# Fitting a Helical Minibinder to a YdhG-like Domain

A surface that mixes oily and charged groups poses a double problem: a binder must cover the nonpolar side chains while compensating any polar group that it takes out of water. The target here, a YdhG-like domain-containing protein from Cytophagales, presented such a site, with aromatic residues on its strands and many charged ones in the adjoining loops.

Target sequence: MPGSARTADIDQMIATLPRDEAVLVKRLRALITECIPQATEKGYYDQALPFYTRNRLICFIWPPSSAWEPNANQEKRKAKGVALGFNQGNLMANEDGVLLAEGRKQVYMMYFKKLDDIDEQQVRALLFEAALIDEQFAKKKKKL

Starting binder, 67 residues: MTKEQIKDKARDSLGEYGISWDDILAAFEALGDDVEAQKKLLRDAIPDDPAQAISVFVMLVDRVWLN

In silico complex, binder last:
Amino acid sequence: MPGSARTADIDQMIATLPRDEAVLVKRLRALITECIPQATEKGYYDQALPFYTRNRLICFIWPPSSAWEPNANQEKRKAKGVALGFNQGNLMANEDGVLLAEGRKQVYMMYFKKLDDIDEQQVRALLFEAALIDEQFAKKKKKL
Amino acid sequence: MTKEQIKDKARDSLGEYGISWDDILAAFEALGDDVEAQKKLLRDAIPDDPAQAISVFVMLVDRVWLN
């Protein structure tokens, strides 16, 4: 299991991204750590996706240049942009429909092509909601 | 939404993909430290949702922190 090098792996991943993706990943990473300071950022050396977890997985950032599938359609993925994914998206209110299921059962996503696409007030509200949902999975503290 | 409703909905999500958590965990554990085989297991188990597949992979790698 990766230990203290996980943040360095994320920094290295960002350094390998195209500039247009890197600026988005950096901004989304900053928003997530600001809004959910209790979350742990996790990644693996060969996985170029930062995940954010506390009780369970909360959210992740998926730049289109980071492939998981062997035969991923890179042009289609680049056309959508950088994804901010919510692992419990199906539990979020999503009244404005900004989180897209796209046929998924649990993970909902939103996409950004440029910094101006990031509505920071909206994203902060979504991150706060995701963190509150995650708190519902917390175990009770043991008696001291 | 209540805490119990949230837990029930989260539990049911893997069932909507036609898989069981216990079966996936057992198969994942049997693969030991073969990370590429573990990734393939999850790609094959959830072929239509790569985001869920990699999310499950991450949770299983860190299973000591799942709860």

All structures and effects on binding were computed, not measured. Each step made one change to the binder and compared the result with the baseline, the best design up to that point.

## Helix 4 and its approaches

Step 1 was Val58Phe, at a helix 4 valine nestled among target Tyr44, Phe51 and Leu57. Relative to the baseline, predicted affinity was sharply lowered. No reliable bound arrangement emerged, suggesting that the phenyl ring was too large for the space.

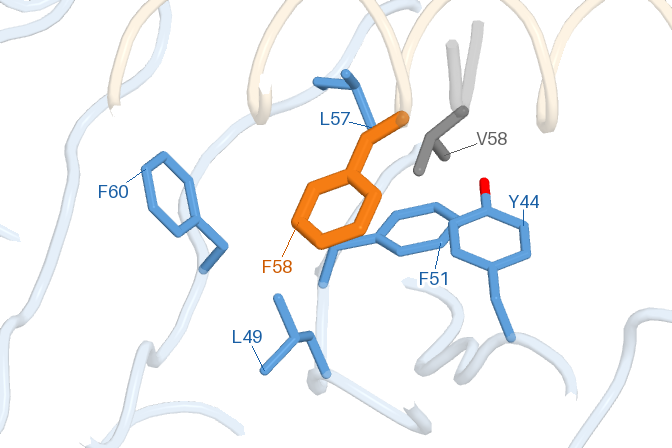
Val58Phe, with the old side chain gray, the new one orange, and target residues including Tyr44, Phe51 and Leu57 blue. Here and below, any dashes link polar atoms that lie close in one sampled model; only those that persist from model to model count as bonds in the text.

In step 2, Ile54Leu altered a residue one turn away that touched target Leu49, Phe51 and Trp68. With this change, the binder was expected to bind far worse, and its placement became uncertain. Because leucine and isoleucine are isomers, the position of the branch probably mattered more than size.

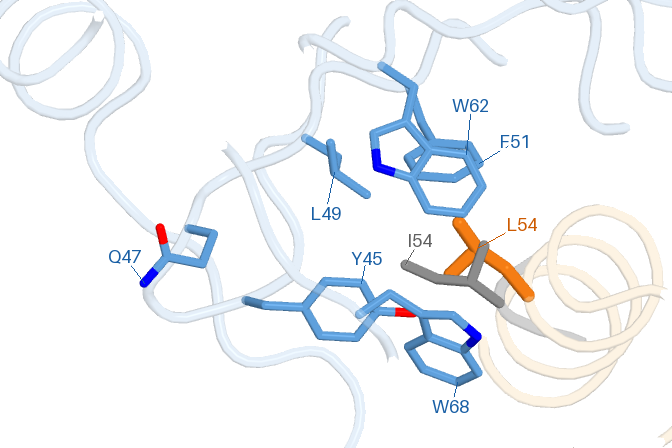
Ile54Leu among target Leu49, Phe51, Trp62 and Trp68.

Step 3, Arg43Met, replaced a helix 3 arginine that lay against target Trp68 and Pro70 and hydrogen-bonded to the Trp68 backbone. The prediction put binding far down, with no dependable complex. Methionine is also long and flexible, but its side chain cannot donate that hydrogen bond, a likely reason for the loss.

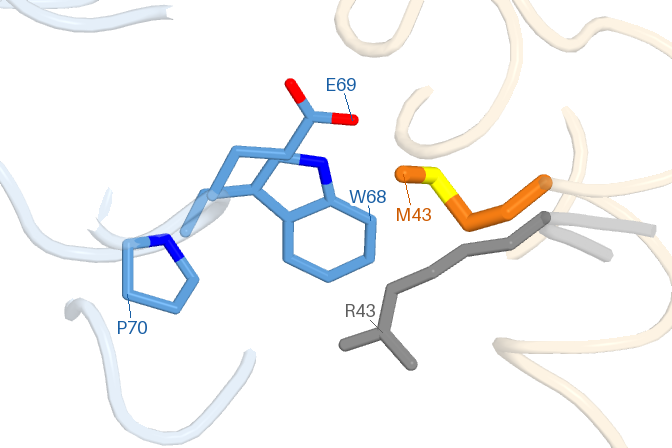
Arg43Met beside target Trp68, Glu69 and Pro70.

Step 4 introduced Ala51Pro early in helix 4, where the alanine met target Trp62 and Val107. Modeling suggested that the binder lost much of its affinity, and it gave no trustworthy contacts. The proline ring may have crowded the target or distorted the binder's backbone.

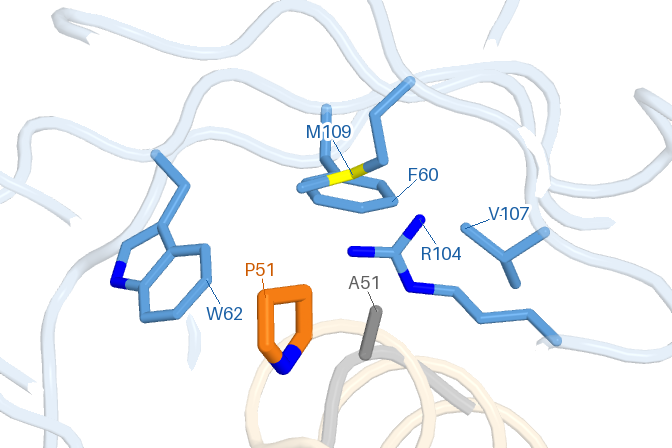
Ala51Pro near target Phe60, Trp62 and Val107.

Step 5 was Asp49Ala, in the loop before helix 4, where the aspartate rested against target Arg104. Computed affinity was greatly lowered, and the binder had no well-defined position. The carboxylate may have complemented the arginine's charge or helped organize the start of the helix.

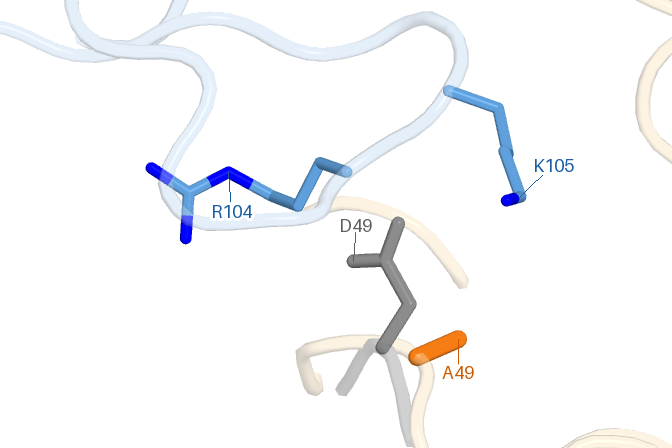
Asp49Ala, overlaid on the earlier design's pose, with target Arg104 and Lys105.

## The Lys105 loop and the neighboring surface

In step 6, Glu16Leu replaced a helix 1 glutamate that touched target Lys105. With leucine there, the binder was predicted to bind far better, and this design became the baseline. Leu16 lay against Lys105 and formed a backbone hydrogen bond to it, while binder Ile54 gained contact with target Trp62. Lysine carries its charge on a hydrocarbon stalk, and leucine plausibly covered that stalk better than glutamate had.

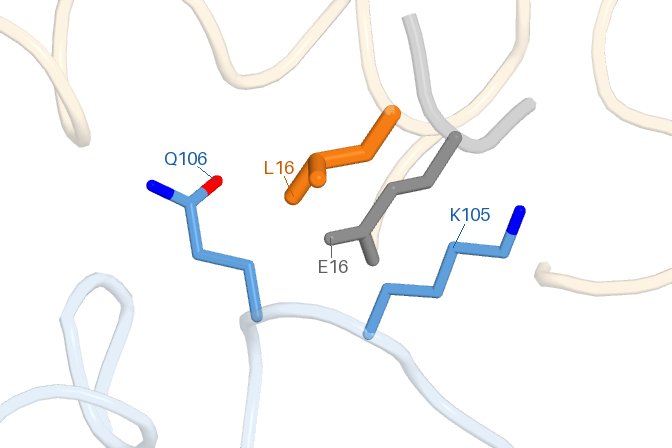
Glu16Leu beside target Lys105 and Gln106.

Step 7 repeated Val58Phe with Leu16 in place, the valine still touching target Tyr44, Phe51 and Leu57. Predicted binding was again far down, without a credible complex. The gain on helix 1 apparently could not offset crowding on helix 4.

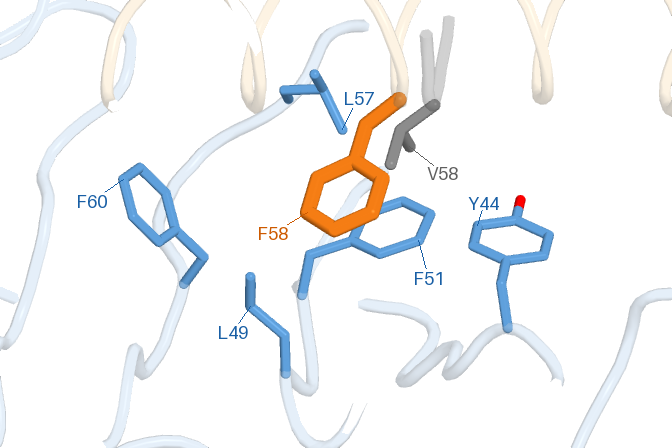
Val58Phe amid target Tyr44, Phe51 and Leu57.

Step 8, Ala10Leu, enlarged a helix 1 residue in contact with target Phe137. Modeling suggested that the binder lost affinity. Leu10 found no steady partner, and the binder shifted, losing contacts with target Leu91, Gln136 and Phe137 while gaining others with Arg56 and Gln106. The added bulk may have displaced the helix without contributing any packing of its own.

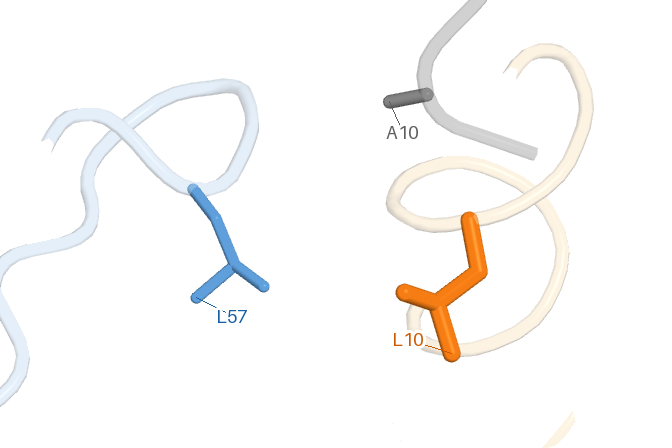
Ala10Leu near target Leu57, with the old binder overlaid on the new pose.

Step 9 was Asp49Ser, returning to the aspartate beside target Arg104. Relative to the baseline, predicted affinity was steeply lowered, and no bound geometry could be trusted. Since neither serine nor alanine could stand in, the position probably needed the negative charge, beyond small size or polarity.

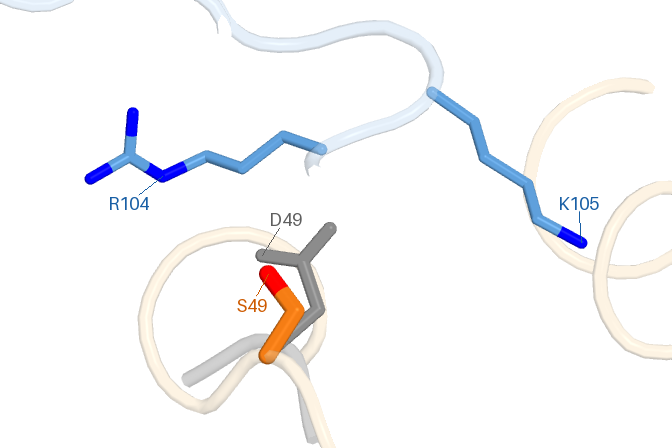
Asp49Ser, overlaid on the earlier design's pose, with target Arg104 and Lys105.

## Along helices 3 and 4

In step 10, Met59Leu changed a helix 4 residue lying on target Leu57. The resulting binder was expected to bind better, so Leu59 joined Leu16 in the baseline. The leucine still touched Leu57, but the binder shifted: helix 1 gave up contacts with target Leu91, Gln136 and Phe137, and its Lys9 reached target Thr53, Asn55 and Arg56. The less flexible leucine may have seated better, although its effect could not be separated from that of the shift.

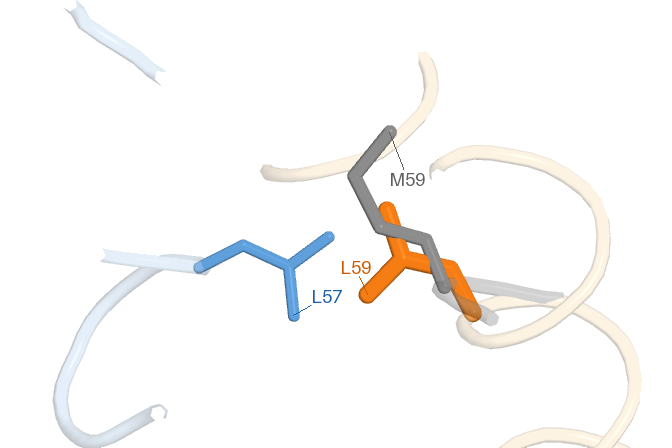
Met59Leu beside target Leu57.

Step 11, Ala51Glu, replaced the methyl group that now rested on target Val107. The computed verdict was that binding fell heavily, leaving the complex unresolved. Taken with the proline result, this suggested a tight space, where burying a charge would add a further cost.

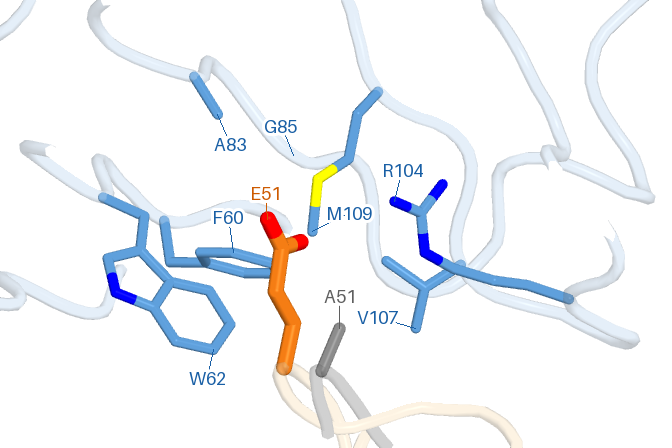
Ala51Glu, overlaid on the earlier design's pose, with target Trp62, Val107 and Met109.

Step 12 made Lys39Ile in helix 3, where the lysine formed a salt bridge with target Asp46 and touched Gln47 and Trp68. Modeling indicated a large loss of affinity and could not place the binder with confidence. A short, branched hydrocarbon presumably lacked both the reach and the polar tip suited to these target loops.

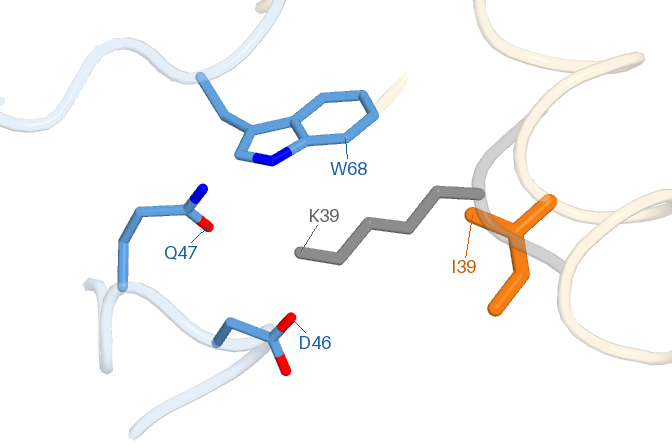
Lys39Ile near target Asp46, Gln47 and Trp68.

Step 13 was Leu66Lys, near the end of helix 4, where the leucine touched target Thr7. Predicted affinity was greatly lowered, with no convincing bound structure. So peripheral a contact did not explain the size of the loss; the leucine may also have supported the binder's own fold.

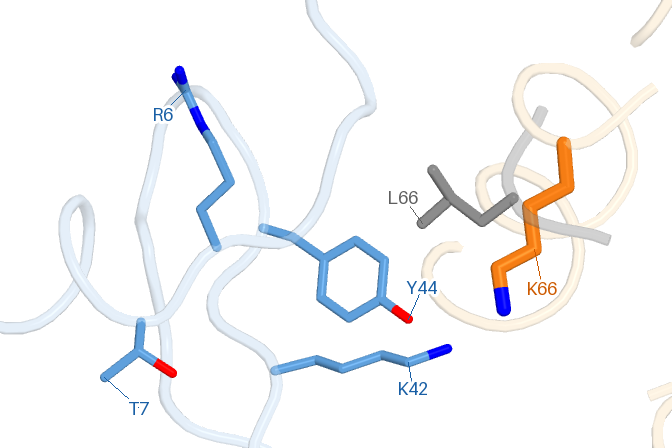
Leu66Lys with target Arg6, Thr7, Lys42 and Tyr44.

## The Arg56 loop and the polar rim

In step 14, Lys9Gln replaced a helix 1 lysine that hydrogen-bonded to target Thr53 and the Arg54 backbone and lay against Asn55 and Arg56. With glutamine, the binder was predicted to bind far better, and the change entered the baseline. Gln9 touched target Arg56 and Leu57 and hydrogen-bonded to the Leu57 backbone. Binder Met1 also settled against this loop, and binder Gln5 hydrogen-bonded to target Asn55. Removing a positive charge from beside the target's arginines probably relieved repulsion.

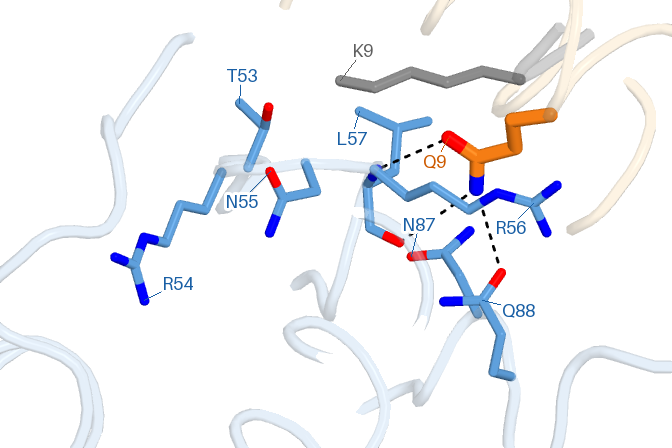
Lys9Gln alongside target Thr53, Arg54, Asn55, Arg56 and Leu57.

Step 15, Asp62Tyr, removed a helix 4 carboxylate that formed a salt bridge with target Lys42 and a hydrogen bond with Tyr44. Predicted binding was about flat, and the baseline kept aspartate. Tyr62 lay against target Lys42 and Leu57 and hydrogen-bonded to the backbone of Lys42 and Gly43. Packing on target Tyr44 and Thr7 appeared elsewhere, but salt bridges to target Arg6 and Asp46 vanished, so gains and losses seemed to cancel.

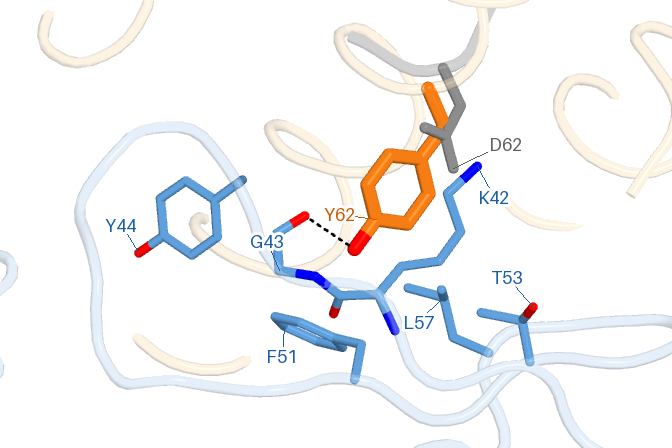
Asp62Tyr near target Lys42, Gly43, Tyr44 and Leu57.

Step 16 made Arg43Gln, at the arginine that spanned target Trp68, Glu69 and Pro70 and hydrogen-bonded to the Trp68 backbone. Modeling suggested that the binder roughly retained its affinity, and the change was not carried forward. Glutamine kept both the packing on Trp68 and the hydrogen bond. The contrast with methionine, though tested on an earlier baseline, implied that a donor mattered more here than a charge.

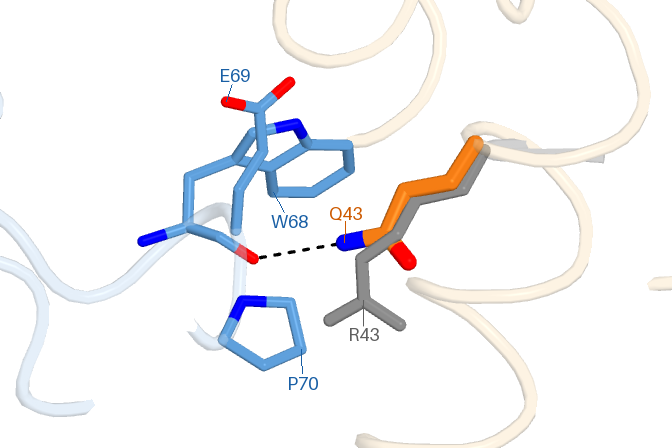
Arg43Gln beside target Trp68, Glu69 and Pro70.

Step 17 was Gln9Asp, at the glutamine that touched target Arg56 and Leu57 and bonded to the latter's backbone. Predicted affinity was neither clearly raised nor lowered, so glutamine stayed. Aspartate preserved the Arg56 contact and a hydrogen bond to the Leu57 backbone. Both residues could engage that backbone without bringing a positive charge, which may explain their advantage over lysine.

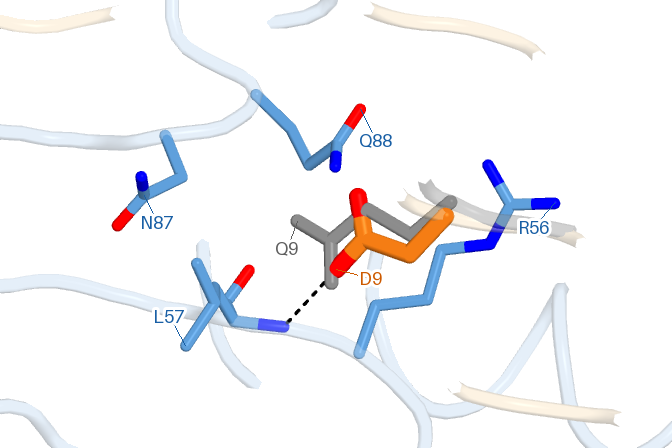
Gln9Asp near target Arg56, Leu57, Asn87 and Gln88.

## The interface as a whole

The best design overall carried Lys9Gln/Glu16Leu/Met59Leu. It was predicted to bind far better than the start, and its interface was modeled with confidence.

Final sequence: MTKEQIKDQARDSLGLYGISWDDILAAFEALGDDVEAQKKLLRDAIPDDPAQAISVFVLLVDRVWLN

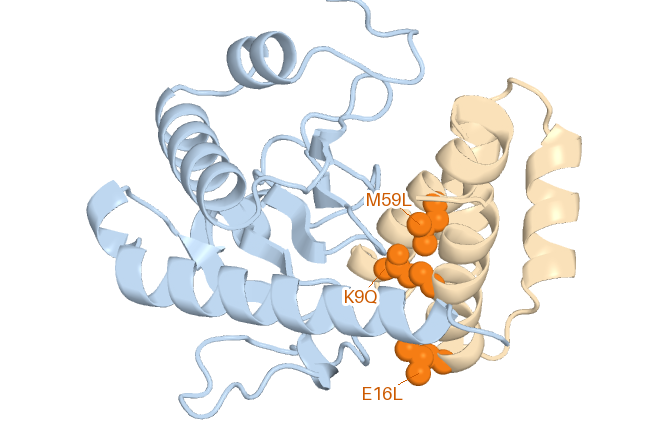
The final complex, with the target pale blue, the binder pale orange, and the side chains changed by Lys9Gln/Glu16Leu/Met59Leu as orange spheres.

The predictions favored a closely fitted nonpolar face on binder helix 4: a small Ala51 against target Val107, a β-branched Ile54 against Leu49, Trp62 and Trp68, a compact Val58 against Tyr44, Phe51 and Leu57, and Leu59 on Leu57. On helix 1, they favored leucine at position 16 beside target Lys105, and glutamine or aspartate at position 9 to meet the target's Leu57 backbone.

Around this core, the preferred binder residues were lysine at 39 near target Asp46, a hydrogen-bond donor at 43 for the target's Trp68 backbone, and aspartate at 49 beside target Arg104. Position 62 accepted either aspartate or tyrosine. The predictions argued against added bulk at binder positions 10, 51 and 58, altered branching at 54, nonpolar replacements at 39 and 43, loss of the carboxylate at 49, and lysine at 9 or 66.